# Antibody variants against a Streptomyces transglycosylase

The target was a Streptomyces transglycosylase SLT domain-containing protein, possibly just one domain of it.

Target sequence: MSSAQYSCLSNVVYRESSWDPFATNSSSGAYGLFQALPGSKMESAGSDWRTNPLTQMRWGISYMNSRYGSPCDAWYFWQKNGWY

Starting antibody Fv, numbered sequentially along each chain (H: heavy, L: light; target residues take no prefix): VH: EVQLQESGPSLVKPSQTLSLTCSVTGDSITSKYWSWIRKFPGNKLEYMGYILPQGNANYHPSLKSRISITRDTSKNQYYLQLNSVTTEDTATYYCASEGLDVWGAGTTVTVSS VL: DIVLTQSPATLSVTPGDSVSLSCRASQSILNYLHWYQQKSHESPRLLIKYASTRVSGIPSRFSGSGSGTDFTLSINSVETEDFGMYFCQQNDDLPLTFGGGTKLEIK

A model of the two together, with the target as the first chain:
Amino acid sequence: MSSAQYSCLSNVVYRESSWDPFATNSSSGAYGLFQALPGSKMESAGSDWRTNPLTQMRWGISYMNSRYGSPCDAWYFWQKNGWY
Amino acid sequence: EVQLQESGPSLVKPSQTLSLTCSVTGDSITSKYWSWIRKFPGNKLEYMGYILPQGNANYHPSLKSRISITRDTSKNQYYLQLNSVTTEDTATYYCASEGLDVWGAGTTVTVSS
Amino acid sequence: DIVLTQSPATLSVTPGDSVSLSCRASQSILNYLHWYQQKSHESPRLLIKYASTRVSGIPSRFSGSGSGTDFTLSINSVETEDFGMYFCQQNDDLPLTFGGGTKLEIK
Repeated sequence: MSSAQYSCLSNVVYRESSWDPFATNSSSGAYGLFQALPGSKMESAGSDWRTNPLTQMRWGISYMNSRYGSPCDAWYFWQKNGWY
Repeated sequence: EVQLQESGPSLVKPSQTLSLTCSVTGDSITSKYWSWIRKFPGNKLEYMGYILPQGNANYHPSLKSRISITRDTSKNQYYLQLNSVTTEDTATYYCASEGLDVWGAGTTVTVSS
Repeated sequence: DIVLTQSPATLSVTPGDSVSLSCRASQSILNYLHWYQQKSHESPRLLIKYASTRVSGIPSRFSGSGSGTDFTLSINSVETEDFGMYFCQQNDDLPLTFGGGTKLEIK
């Protein structure tokens, strides 16, 4: 992953969870580093998704690549919309 | 092995509250999400909501004003409460584990005067 | 709400036939699509998760494909125990939703 893409990834994680792999939105139930909703869809990257930040990172990178094309595209979407 | 079983009344009168219990064995109800789903006559499935490991719940928007999902961790049970029922709430109700991979046997509830 | 549209509503086949069941999503759900079987008087059984991953213990004649908005469950050489209802379900966004079902019945 390029330095630019890592920076974009880091921005999303910071704004979503402040790098807390246990962050939970009390009203929606969004969970983890990337605030997945529902959090259980991170299971696609590993069964230990609830507690393992590396599994969450793998999921988040894969999700941003699939949904947006890249972490920077996801970050630019976030900047426009306040969510991703 | 995780097992779930629904219990509660099979007949409820209109305007009353439907209350169901899901008893869970083989896992703790604080370890994962736990769900309620119902199946209407005509085979339509509706995901009603779930309870989080933290104890708060998320609900289908159409039910939000009259649904409550709660738990009792000491009994390893979680509960469905649906207020102000009508005949359109007649369905088979299921509890299910996170990922919807283990389901209870289901309990049929008829709403009728 | 993400609407899942299953077609056909009913498939009438004889054992040994191969069939395909369709599920179409109203918006892209990537691969967050799961397939269930429900026989009369039974609870739903998870067959395929994440569009194409067969659950342990599910016969190899069941397979799933697709991504985005168009998904297919294929049954190669239908057996008599396969008759019943099939539902797709998505967990890409809340509320979680199911398709209307496809009934697989004997011709």

All structures and binding effects here were computed, and none were measured.

## The light-chain loops around Lys41

The first variant carried L:D92Q. In CDR-L3, L:Asp92 formed salt bridges with Lys41 and Arg67, plus a backbone hydrogen bond to Lys41. Predicted affinity was far lower, and the complex could not be modelled reliably. Neutral glutamine cannot form salt bridges, which likely explains the loss.

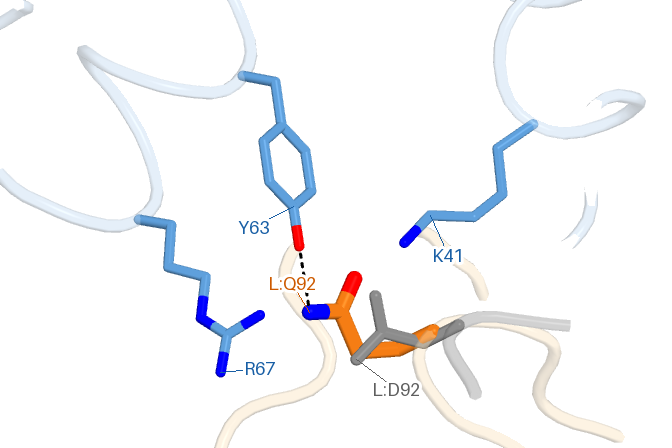
L:D92Q near Lys41, Tyr63 and Arg67, with the old side chain gray, the new one orange and target residues blue. Here and below, any dashes link polar atoms that lie close in one sampled model; only those that persist from model to model count as bonds in the text.

Next came H:N58W + L:Y32V. H:Asn58 in CDR-H2 only grazed Ser27 and Ser28, whereas L:Tyr32 in CDR-L1 packed against Lys41 and Tyr63 and hydrogen-bonded to Trp59. The modelled interface deteriorated severely, leaving no trustworthy arrangement. Valine lacks tyrosine's ring and hydroxyl, though the bulky tryptophan may also have interfered.

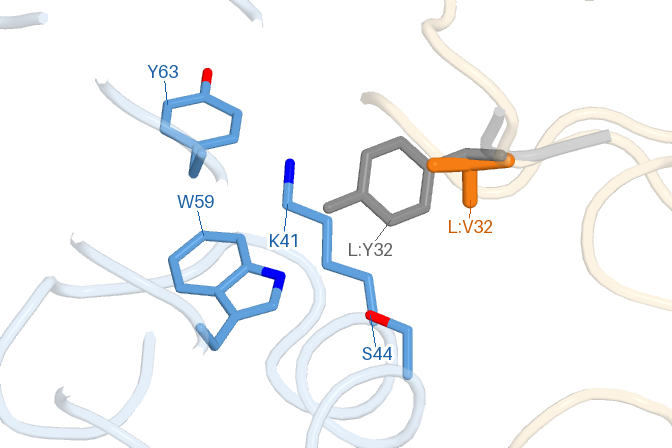
L:Y32V beside Lys41, Ser44, Trp59 and Tyr63.

L:N31I + L:N91A replaced two asparagines: L:Asn31 had no stable contact, and L:Asn91 brushed Pro38, Ser40 and Lys41. This better predicted binder became the working design. L:Ile31 grazed Ser44, and L:Ala91 grazed Pro38 and Lys41. L:Tyr50 gained a hydrogen bond to the Ser40 backbone, while H:Tyr33 lost one to the Gly39 backbone. Removing underused polar groups may have helped the loops settle.

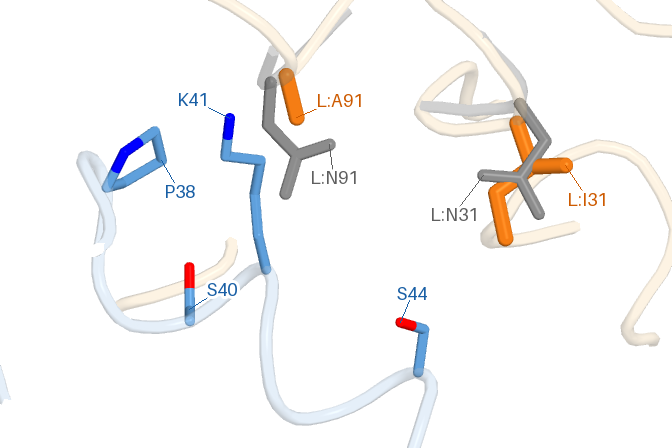
L:N91A and L:N31I with Pro38, Ser40, Lys41 and Ser44.

L:A91W + L:D92E enlarged both the alanine near Pro38 and Lys41 and the aspartate bridging Lys41 and Arg67. Predicted affinity fell. L:Trp91 packed against Ser40 and Lys41. L:Glu92 kept its Lys41 bonds and engaged Tyr63 but missed Arg67, and H:Glu98 left Trp49. The added contacts apparently could not offset those lost.

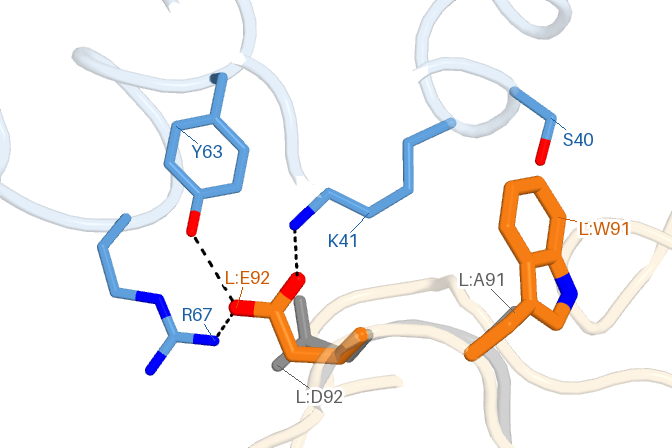
L:D92E and L:A91W among Ser40, Lys41, Tyr63 and Arg67.

## CDR-H2 and the light chain's contacts with the helices

H:Y50L + L:Y32G removed two tyrosines, the first hydrogen-bonded to the Ser28 backbone and the second lying against Lys41, Tyr63 and Trp59. The variant was a much poorer predicted binder, with no dependable placement. Glycine probably left a cavity and loosened CDR-L1, although leucine also gave up a hydroxyl.

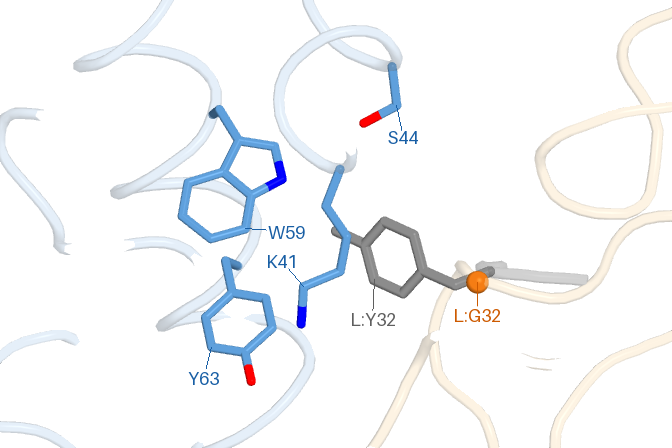
L:Y32G laid onto the earlier design's pose, with Lys41, Ser44, Trp59 and Tyr63.

In H:Q54G + L:I31N, the outgoing residues made only glancing contacts, H:Gln54 with Thr24 and L:Ile31 with Ser44. Predicted affinity dropped sharply, and the binding geometry became uncertain. Such light contacts do not explain this. Because the starting design accommodated L:Asn31, extra CDR-H2 flexibility from glycine is one possibility.

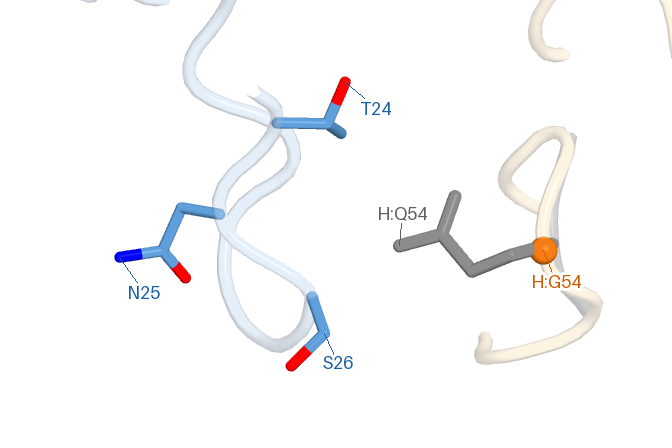
H:Q54G next to Thr24, Asn25 and Ser26.

L:Y32W + L:K49R exchanged the tyrosine bonded to Trp59 and a framework lysine that formed a salt bridge with Glu43. The modelled interface deteriorated so badly that no credible complex emerged. Aromaticity and charge were preserved, so one or both larger side chains may have fitted poorly.

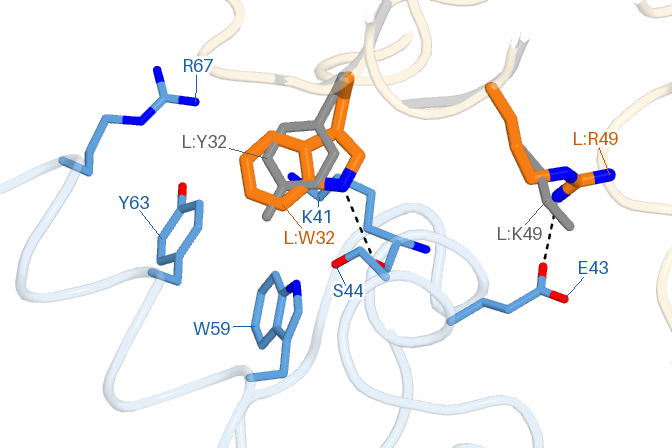
L:Y32W and L:K49R with Lys41, Glu43, Ser44, Trp59, Tyr63 and Arg67.

H:N58V altered only the asparagine skimming Ser27 and Ser28. Predicted affinity was higher, and the replacement joined the working design. Valine packed against Ser28, H:Gln54 gained a hydrogen bond to Thr24, and L:Leu96 settled against Pro38, although H:Tyr50 lost its Ser28 bond. A compact nonpolar side chain seemed to fit this target loop more snugly.

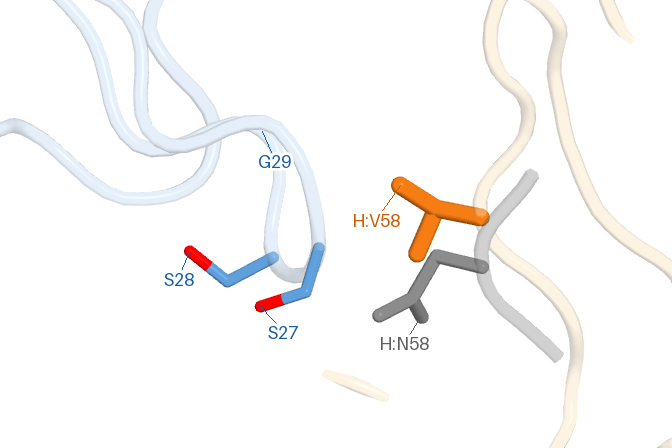
H:N58V alongside Ser27, Ser28 and Gly29.

The next variant was L:S28T + L:Y32F. L:Ser28 made a backbone hydrogen bond to Arg67, and L:Tyr32 still reached Trp59. Predicted affinity was much lower, with no convincing docked structure. Phenylalanine keeps the ring but drops the hydroxyl, hinting that the Trp59 bond mattered, though the branched threonine could have been responsible.

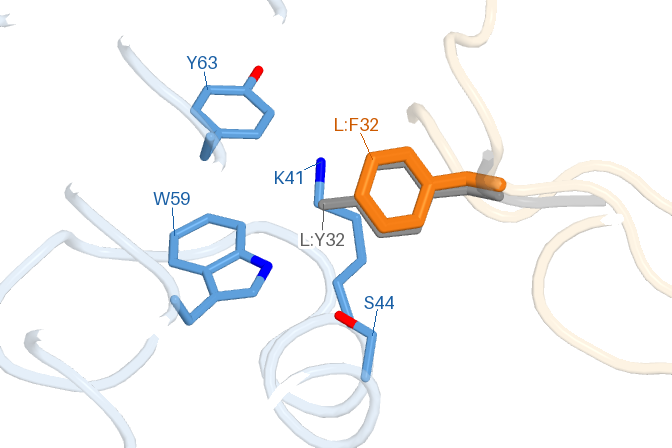
L:Y32F laid onto the earlier design's pose, near Lys41, Ser44, Trp59 and Tyr63.

L:Y32I changed only the tyrosine contacting Lys41, Tyr63 and Trp59. It was a far poorer predicted binder and could not be positioned reliably. Here the loss belonged to this position alone, suggesting that hydrophobic bulk could not substitute for a flat ring with a hydrogen-bonding tip.

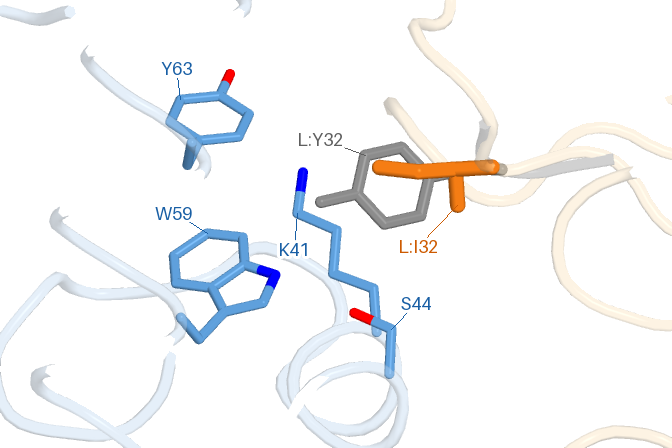
L:Y32I facing Lys41, Ser44, Trp59 and Tyr63.

## Contacts along the target's loops and helices

H:Y33N + L:L30F involved both chains. H:Tyr33 in CDR-H1 packed against Ser40 and, in the working design, bonded to the Gly39 backbone; L:Leu30 rested on Tyr63, Ser66 and Arg67. The modelled interface deteriorated. H:Asn33 merely grazed Arg50, and both L:Phe30 and L:Tyr32 lost Tyr63. The bonds from L:Ser28 to Arg67 and H:Gln54 to Thr24 also disappeared. Asparagine was probably too short, and phenylalanine may have displaced CDR-L1.

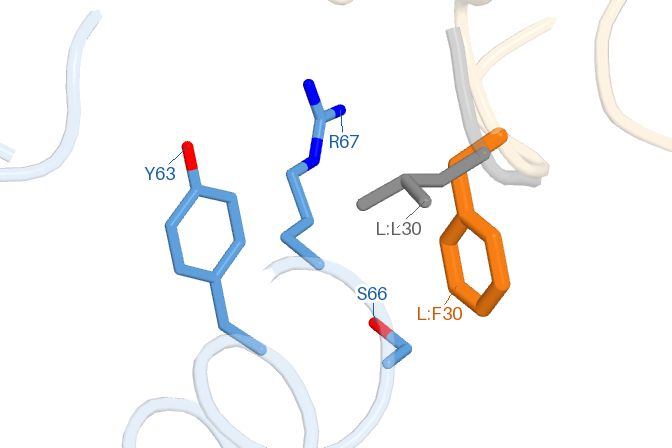
L:L30F with Tyr63, Ser66 and Arg67.

H:Y50E + H:Q54E put two acids into CDR-H2. H:Tyr50 had been brushing Ser28, Leu37 and Pro38, while H:Gln54 packed against and hydrogen-bonded to Thr24. The modelled interface improved, and both replacements entered the working design. H:Glu50 made no lasting contact, and H:Glu54 kept the Thr24 interactions. L:Leu94 took over from L:Leu96 in packing against Pro38, and H:Leu52 left Gly29. These contacts do not clearly explain the gain, though a carboxylate might accept the Thr24 bond more strongly.

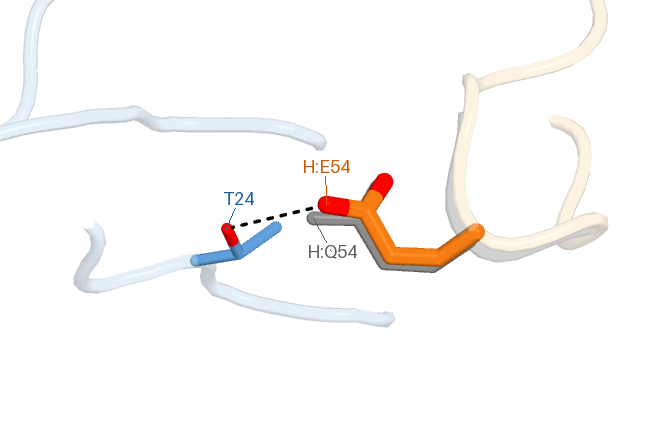
H:Q54E beside Thr24.

L:L96E introduced an acid in CDR-L3, where leucine now only skimmed Pro38. The result was a poorer predicted binder. Glutamate also skimmed Pro38, but L:Leu94 lost its packing there. An unpaired charge probably suited this nonpolar patch badly.

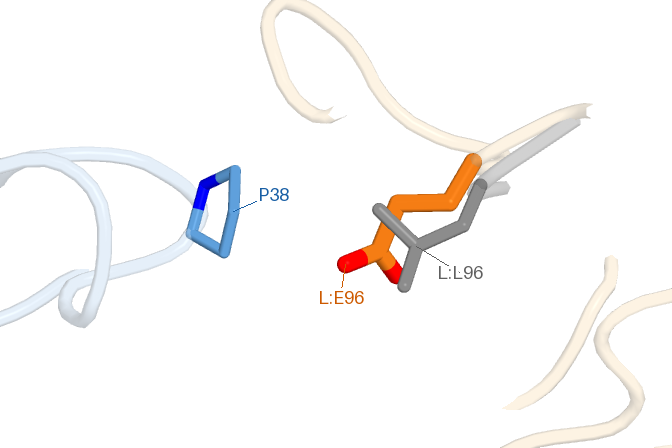
L:L96E near Pro38.

H:Y33F + L:Y32L replaced the heavy-chain tyrosine, now packed against Ser40 and Trp49, and the light-chain tyrosine at Lys41, Tyr63 and Trp59. Predicted affinity fell steeply, and the model gave no reliable complex. Given the isoleucine result, losing L:Tyr32 could have been enough, leaving the effect of H:Phe33 unknown.

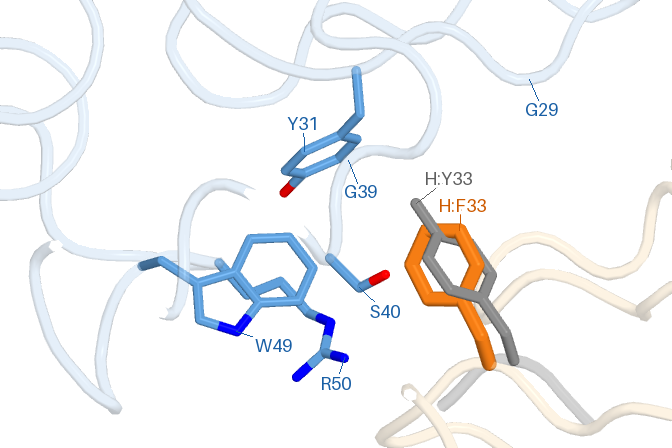
H:Y33F among Gly29, Tyr31, Gly39, Ser40, Trp49 and Arg50.

L:Y32R + L:L94F changed the same light-chain tyrosine and the leucine covering Leu37 and Pro38. The modelled interface deteriorated drastically, with the antibody's placement unresolved. Arginine would have put positive charge beside Lys41, a plausible cause, though phenylalanine's share could not be separated.

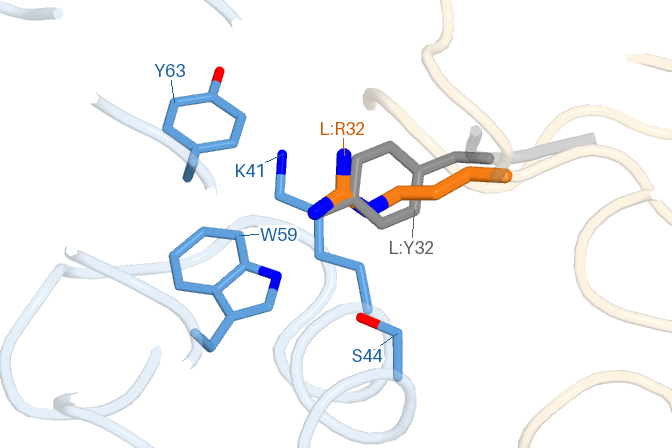
L:Y32R with Lys41, Ser44, Trp59 and Tyr63.

L:Y50F removed a hydroxyl in CDR-L2. L:Tyr50 hydrogen-bonded to Glu43 and the Ser40 backbone and packed against Glu43 and Ser44. Predicted affinity was essentially unchanged, and the working design kept tyrosine. Phenylalanine lost both bonds but packed against Lys41, Glu43 and Ser44, while H:Tyr33 and H:Glu98 came off Ser40. Ring packing seemed to matter more here than the hydroxyl.

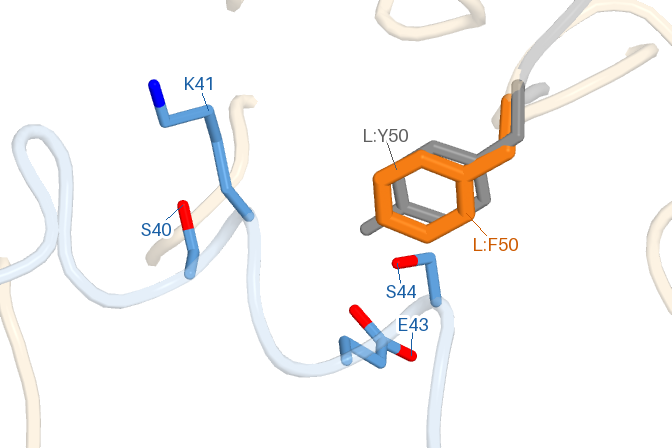
L:Y50F next to Ser40, Lys41, Glu43 and Ser44.

L:L94I + L:L96M exchanged two CDR-L3 leucines, the first packed against Leu37 and Pro38 and the second just reaching Pro38. Predicted affinity was lower. The new residues made the same contacts, so the cause was unclear; subtle differences in shape may have counted.

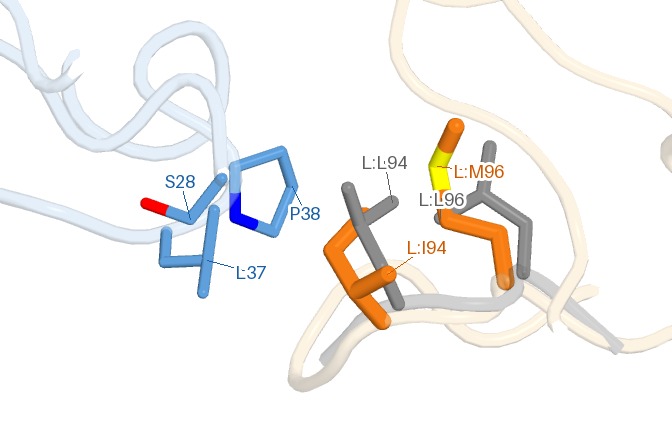
L:L94I and L:L96M with Ser28, Leu37 and Pro38.

## What this target wants from a binder

The best design carried H:Y50E + H:Q54E + H:N58V + L:N31I + L:N91A. It was a far better predicted binder than the start, with a confidently modelled interface.

Its sequence was: VH: EVQLQESGPSLVKPSQTLSLTCSVTGDSITSKYWSWIRKFPGNKLEYMGEILPEGNAVYHPSLKSRISITRDTSKNQYYLQLNSVTTEDTATYYCASEGLDVWGAGTTVTVSS VL: DIVLTQSPATLSVTPGDSVSLSCRASQSILIYLHWYQQKSHESPRLLIKYASTRVSGIPSRFSGSGSGTDFTLSINSVETEDFGMYFCQQADDLPLTFGGGTKLEIK

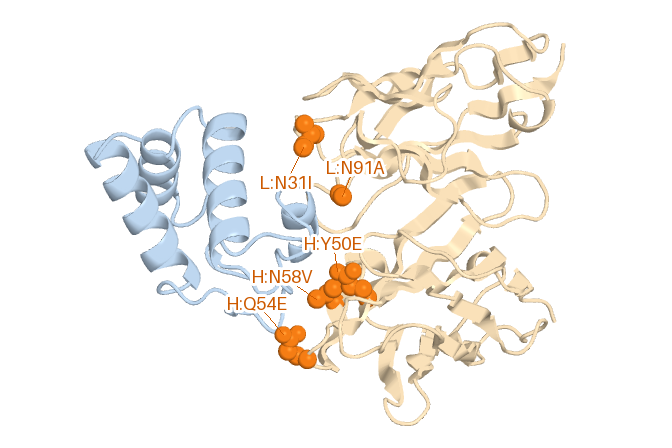
The whole final complex, with the target pale blue, the binder pale orange and side chains differing from the start as orange spheres.

The predictions favored keeping the light chain's hold on the target's helices: L:Tyr32 against Lys41, Tyr63 and Trp59, and the short acid L:Asp92 between Lys41 and Arg67. Every variant altering either was a poorer predicted binder. Around them, the best model had L:Leu30 on Tyr63, Ser66 and Arg67, L:Lys49 paired with Glu43, and an aromatic ring at L:50, where tyrosine and phenylalanine performed alike.

Along the target's loops, the predictions favored leucines at L:94 and L:96 near Pro38, and compact H:Val58 on Ser28. H:Tyr33 covered Ser40 and Trp49, while H:Glu98 paired with Arg50, an interaction never tested by replacement.

Predicted gains came mostly from adjusting lightly engaged positions. L:Ile31 with L:Ala91, and H:Glu50 with H:Glu54, were favored only as pairs. The predictions argued against neutralizing L:Asp92, replacing L:Tyr32 or putting an acid at L:96, and, less certainly, against glycine at H:54 or added bulk at L:30 and L:91.